# Editing a minibinder against a RiboL-PSP-HEPN domain-containing protein

The target is a RiboL-PSP-HEPN domain-containing protein from Pseudovibrio exalbescens.

Target sequence: MNNRQDVNTEHLSNIDPVFVDLFVVFSRFEHALIFADYVHQTRRGAEVNWDAFYRHIDQLDLVEMREKCPTIVEYPPKVLQKEEDKLVWKMKFEEISSQKDIFKAAKAVRNNLFHGGKTTYSNHDEWERQKTLVTEAKNLILYIVSKMPEVKKIFEEPLP

Starting binder: SEEEEAEETLEKLIELAEKKGEKHPLAKLIKRQYEEMVKNLSEEEKIYLKNFFMKVLKKIFGIE

In silico complex, binder last:
């Protein structure tokens, strides 16, 4: 019953639905890419062919893409990388100039969700910034889906 | 042990999602993403990740 009084669970209650929504959208998007033939075979099975996807989105309107995620473009996320046995935050996106750069930055927002329980929630301004980046990343994915008819069809299919 | 219980619950949810979705490839994709992400996390972040993925699976597959 109450042995849990000694366990801090406040970080578990800080899982904002918008973060879950981004991950759901991203997961459905990657699934849709695989089944729309942005796919290659690996030893682990079928995986997204990111190079083929990047070549396709190079054709999208850069201004329209930037408008979906202005904070990501102007103030991009840092990337957490493991160097030896140590985690280090690095500036990876110093200048975002291409559709590929924009998408990679949005993907970094998705990947950083899992570090928010430790570092992102300690400061109100960082929390609000995280929610802004997450919202923008979701909007970017939905914009891209809207421009790829076969991806959109699969993305919108109901699941069982 | 709390981590072990969360791990078992997540694996059970993945199995239920695969059965309910008629082995839908999205469940396998999500499991693969979880396995890749967990490798670079602290123990506290792993607990957060497991609870996060439980919410994702419940939302996608309507489990609960």

Every structure and change in binding described here is computed, and none has been measured.

## P25G

The binder's P25 sits in a loop and rests against target F35. Relative to the starting design, P25G raises predicted affinity and becomes the running best. Glycine makes no steady contact, but the backbone of binder H24 now hydrogen-bonds to target H31, and binder I30 reaches target S27. Removing proline's rigid ring may let the loop settle more comfortably.

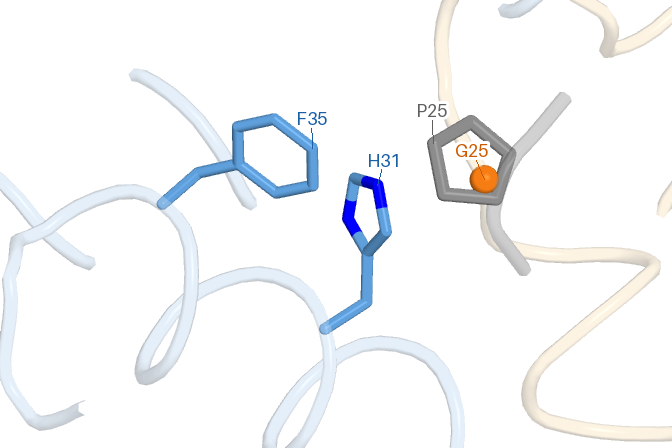
P25G near target H31 and F35, with the old side chain gray, the new one orange and target residues blue. These views use one predicted model apiece and draw its polar contacts as dashes; the text goes by what most predictions agree on, which may be fewer bonds.

## I30V/I47Q/K55R

Binder I30, in helix 2, touches target S27. In helix 3, I47 has no steady partner and K55 lies against target I15 and V20. This mutant is predicted to bind far worse, and its placement on the target is uncertain. Trimming one isoleucine and making another polar could weaken the binder's fold, but no single edit can be blamed.

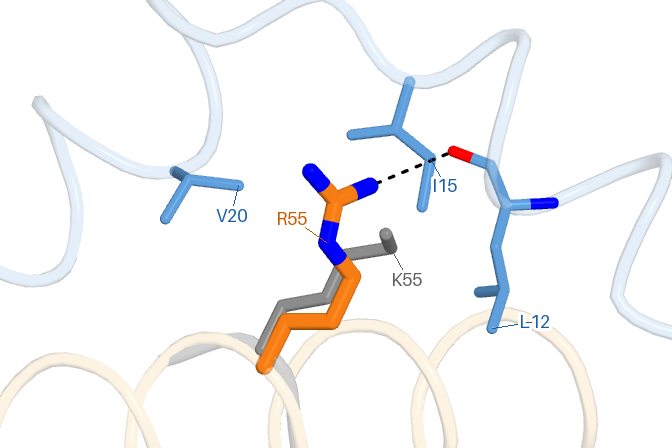
K55R with target L12, I15 and V20.

## I47T/F53I/F61H

All three positions lie in binder helix 3, where F53 meets target F23 while I47 and F61 make no lasting target contact. The model indicates that these edits likely diminish binding greatly, and it finds no reliable pose. Losing an aromatic partner for F23 could matter, as could making the other two positions more polar.

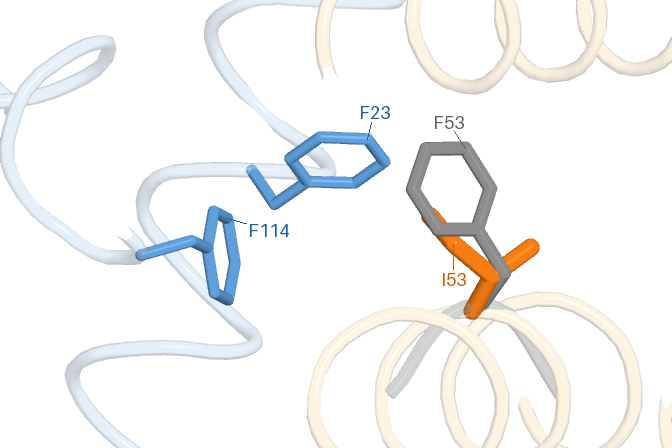
F53I with target F23 and F114.

## K59H

Binder K59, in helix 3, forms a salt bridge with target D21 and leans on target V24. Against the running best, K59H sharply lowers predicted affinity, leaving no trustworthy pose. Histidine is shorter and mostly uncharged at neutral pH, so it probably cannot replace lysine opposite D21.

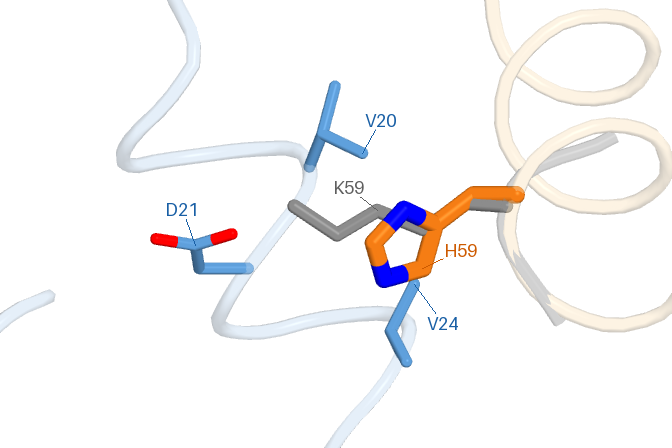
K59H with target V20, D21 and V24.

## R32M

From binder helix 2, R32 forms a salt bridge with target E47, hydrogen-bonds to the backbone of target R44 and A46, and lies along R44. The modelled R32M interface binds much worse. Methionine keeps the contact with R44 but none of the polar bonds, suggesting that a long side chain is not enough without arginine's charged, hydrogen-donating tip.

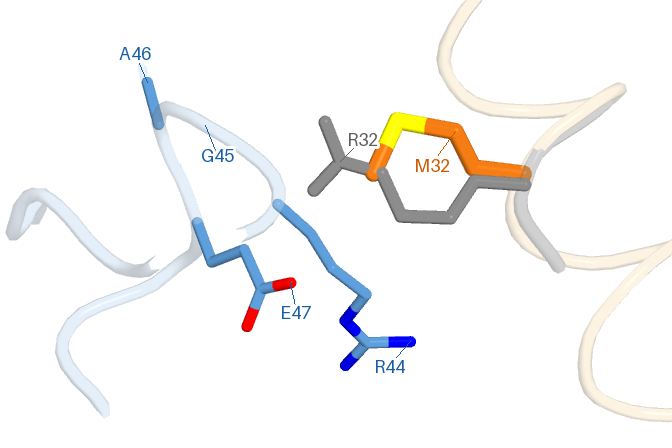
R32M with target R44, G45, A46 and E47.

## L49F

Binder L49, in helix 3, nestles against target F114. According to the model, L49F likely weakens binding severely. No dependable pose emerges, so the reason is uncertain, but a bulky, rigid ring may not fit the space that leucine fills.

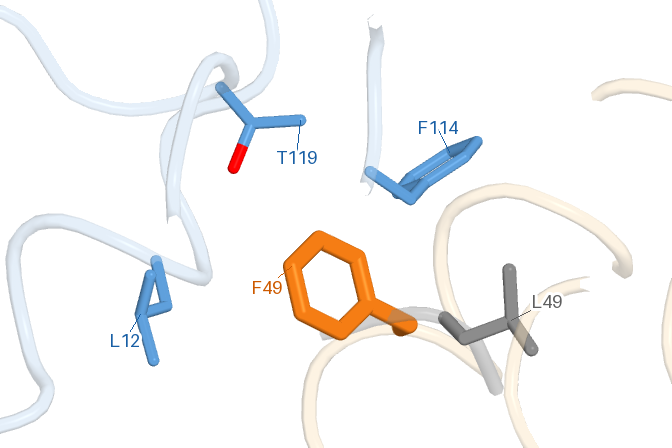
L49F with target L12, F114 and T119.

## I60E

Binder I60, late in helix 3, makes a hydrophobic contact with target V24. Compared with the running best, I60E raises predicted affinity, and it is carried forward with P25G. Glutamate leaves V24, forms a salt bridge with target R28 and touches target L159. Pairing with that arginine appears to be worth more than the hydrophobic contact it replaces.

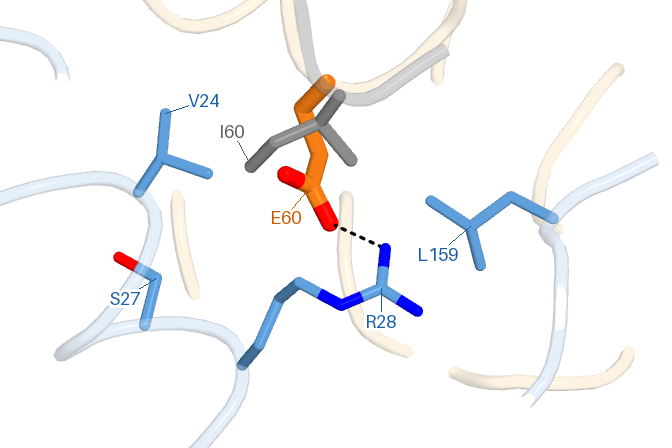
I60E with target V24, S27, R28 and L159.

## L29R

Binder L29, in helix 2, sits against target E30. For L29R, the computed interface binds far worse. Arginine gains a salt bridge with E30 and touches target I34. However, binder H24 and L26 lose their contacts with target H31, and binder R32 loses its hydrogen bond to target A46. The new charge pair seems to come at the cost of the surrounding fit.

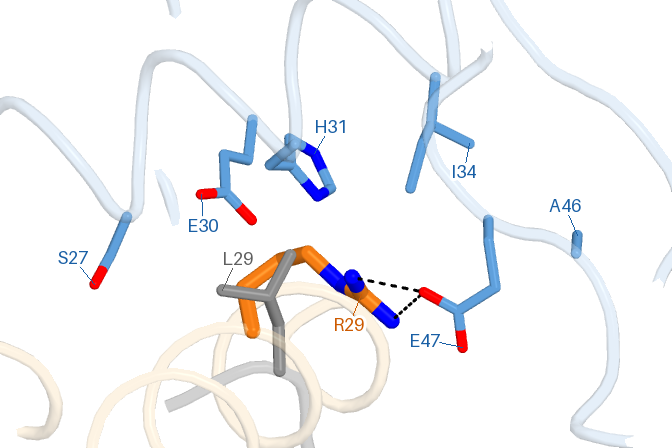
L29R with target S27, E30, H31 and I34.

## E36D

Binder E36, in helix 2, lies along target R44 and forms a salt bridge with it. The model suggests that E36D likely enhances binding, so it joins the running best. Aspartate keeps the salt bridge while giving up the packing. The contacts do not explain the gain, though a shorter side chain may lose less freedom on binding.

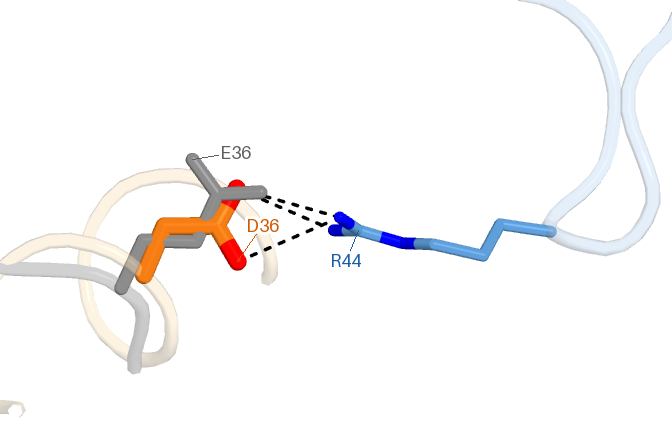
E36D with target R44.

## Q33K

Binder Q33, in helix 2, hydrogen-bonds to target S27 and E30 and touches target F23. With the running best as the baseline, Q33K lowers predicted affinity. Lysine forms a salt bridge with E30 but loses the bond to S27 and approaches target R110, which in turn loses contact with binder M37. Neutral glutamine probably suits a site flanked by both charges.

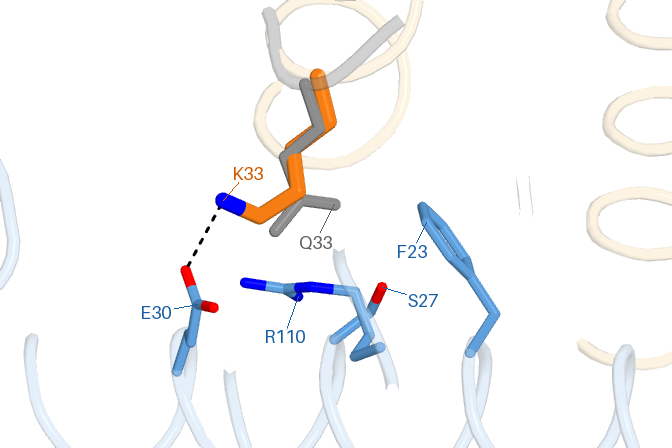
Q33K with target F23, S27, E30 and R110.

## L29N

In the running best, binder L29 rests on target E30 and H31. The L29N interface is expected to bind much worse. Asparagine only grazes these residues, and binder Q33 loses its hydrogen bond to E30. Taken with L29R, this suggests that the position needs leucine's size and nonpolar surface.

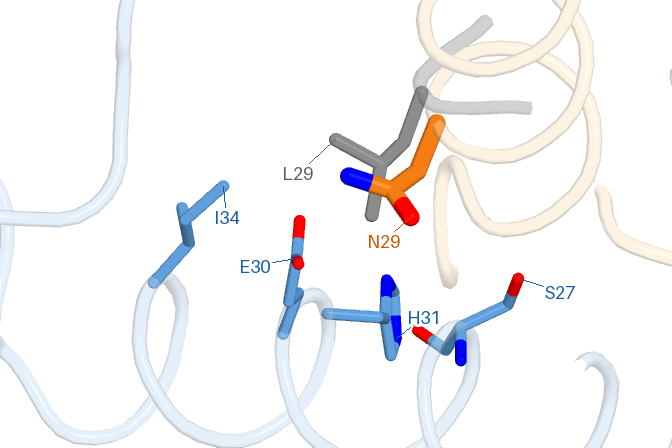
L29N with target S27, E30, H31 and I34.

## K46R

Binder K46, in helix 3, has no steady contact with the target. By the model's account, K46R likely has little or no effect on binding, and the running best stays as it is. Arginine finds no partner either, as might be expected for a charge-preserving swap away from the interface.

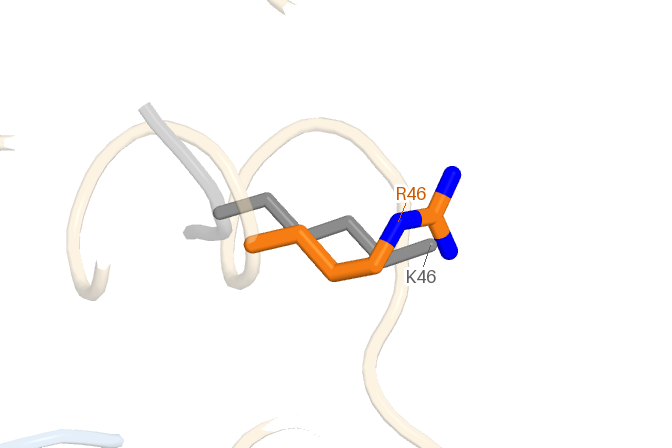
K46R, with no target residue close enough to be drawn.

## H24G

The binder's loop residue H24 touches target H31 and L159, and its backbone hydrogen-bonds to H31. Relative to the running best, H24G lowers predicted affinity. Glycine merely brushes target H31 and F35, and the hydrogen bond disappears. A side chain here may help hold the backbone in place, especially with a glycine already next door.

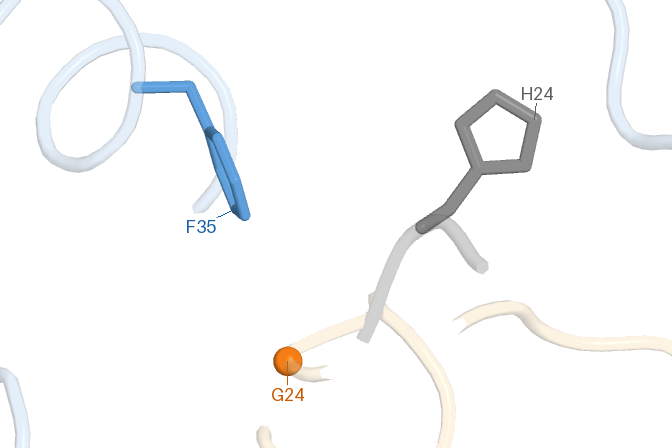
H24G near target F35, with the old binder laid onto the new pose.

## R32A

Binder R32 still bridges to target E47 and hydrogen-bonds to the backbone of target R44 and A46. The R32A mutant is predicted to bind far worse. Alanine makes no steady contact, and small gains elsewhere, such as binder Y48 reaching target L12, do not compensate. As with methionine, the missing polar bonds are the likely cause.

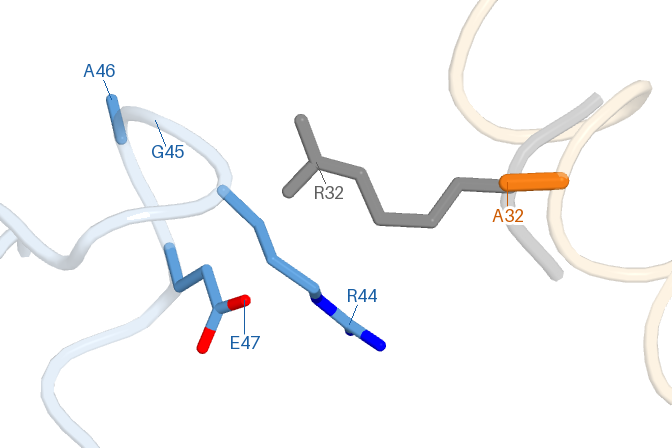
R32A with target R44, G45, A46 and E47.

## L26E/Y48L/K55Y

Binder L26, in helix 2, contacts target S27, R28, H31 and L159. In helix 3, Y48 touches target I15, F114 and T119, while K55 touches I15 and V20. The model indicates that these edits likely diminish binding greatly, and it cannot place the binder with confidence. Burying a charge at position 26 or shrinking Y48 could be costly, but the edits cannot be separated.

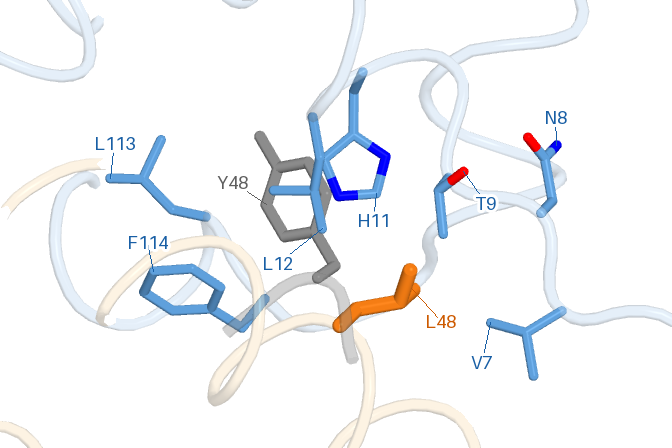
Y48L with nearby target residues, including L12, L113 and F114.

## L49Q

Binder L49 again offers its nonpolar side chain to target F114. Against the running best, L49Q steeply lowers predicted affinity. Glutamine still touches F114 and hydrogen-bonds to its backbone, but binder Y48 loses F114, binder M37 loses target R110, and binder R32 loses target A46. Together with L49F, this suggests that both shape and hydrophobicity matter here.

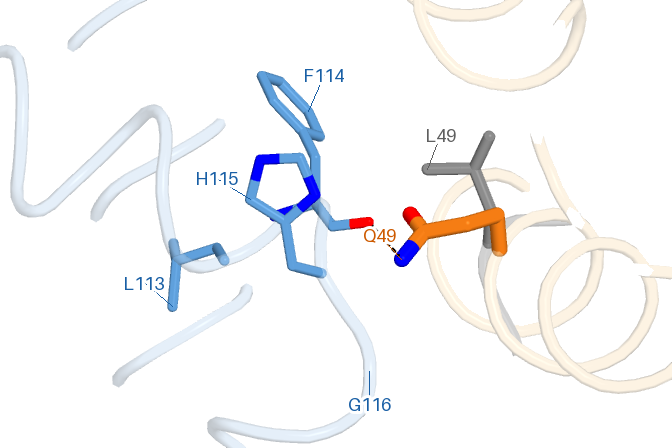
L49Q with target L113, F114, H115 and G116.

## E44Q/E60Q/F61L

In binder helix 3, E44 has no steady partner, E60 forms a salt bridge with target R28, and both E60 and F61 touch target L159. This mutant's modelled interface binds much worse, with no convincing pose. Neutralizing E60 would remove its salt bridge, a plausible cost, though either of the other edits may contribute.

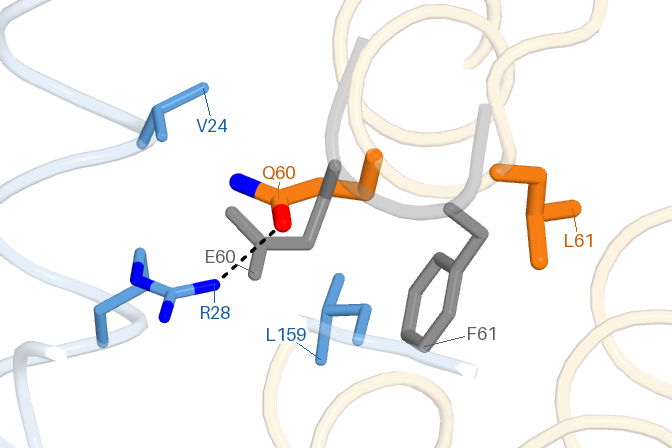
E60Q/F61L with target V24, R28 and L159.

## E22G/M37F/N40E

The binder's loop residue E22 has no steady target contact. In helix 2, M37 lies against target F23, R110 and F114, and N40 skims target K82. The model suggests that these edits likely enhance binding, and all three enter the running best.

Binder F37 keeps F23 and F114 and trades R110 for target N111, while binder L41 now reaches F114. Binder G22 just brushes target P160, and E40 has no steady partner. Better aromatic packing is a reasonable explanation, but M37F is never tested alone.

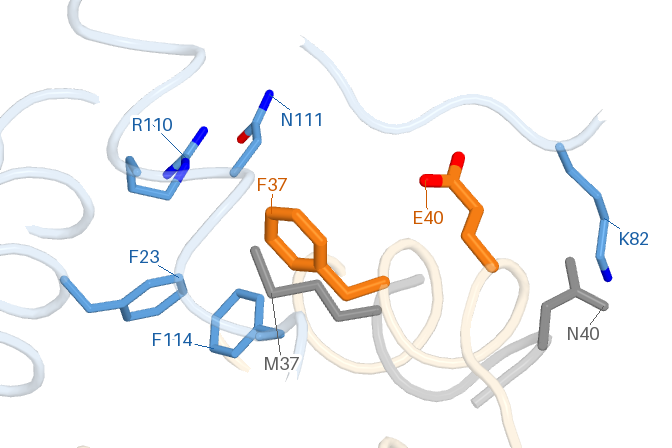
M37F/N40E with target F23, K82, R110, N111 and F114.

## H24K

Binder H24 now holds target H31 only through its backbone hydrogen bond. With the running best as the baseline, H24K leaves predicted affinity about level and is not kept. Lysine preserves that bond and touches target F35. Set beside H24G, this suggests that having a side chain matters more than having histidine specifically.

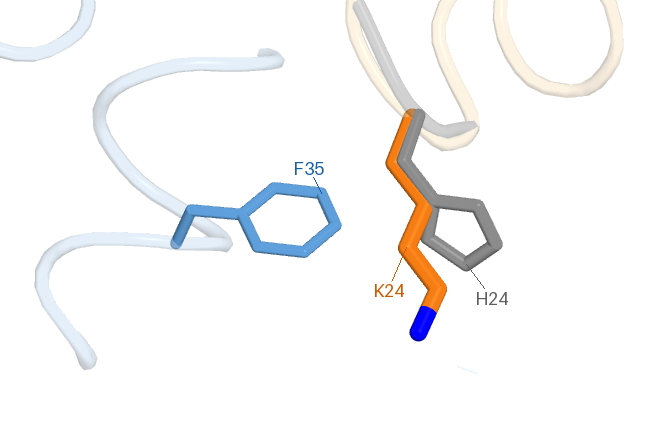
H24K with target F35.

## The overall best design

The best design carries E22G/P25G/E36D/M37F/N40E/I60E. It is predicted to bind far better than the start, and its interface is modelled with confidence.

Final binder: SEEEEAEETLEKLIELAEKKGGKHGLAKLIKRQYEDFVKELSEEEKIYLKNFFMKVLKKEFGIE

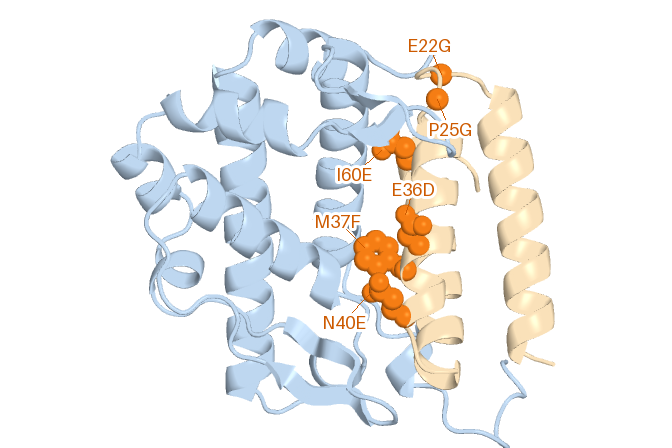
The final complex, with the target pale blue, the binder pale orange and side chains that differ from the start as orange spheres.

## What this target wants from a binder

The predictions favor hydrophobic cover for the target patch formed by I15, F19, V20, F23 and F114. Binder F37, L41, Y48, L49, F52, F53 and V56 provide it, although most are not tested individually. At binder position 49, leucine is favored over both a larger ring and a polar amide.

Around that patch, they favor matched charges: binder R32 with target E47 and the nearby backbone, D36 with target R44, K59 with target D21, and E60 with target R28. Near target S27, E30 and H31, they favor leucine at binder position 29, neutral glutamine at 33 and glycine at 25, with a side chain retained at 24.

The predictions argue against removing the positive charge at binder position 32 or 59, and against placing one at 29 or 33 simply to pair with target E30. A new salt bridge or hydrogen bond appears to help only when the neighboring contacts can accommodate it.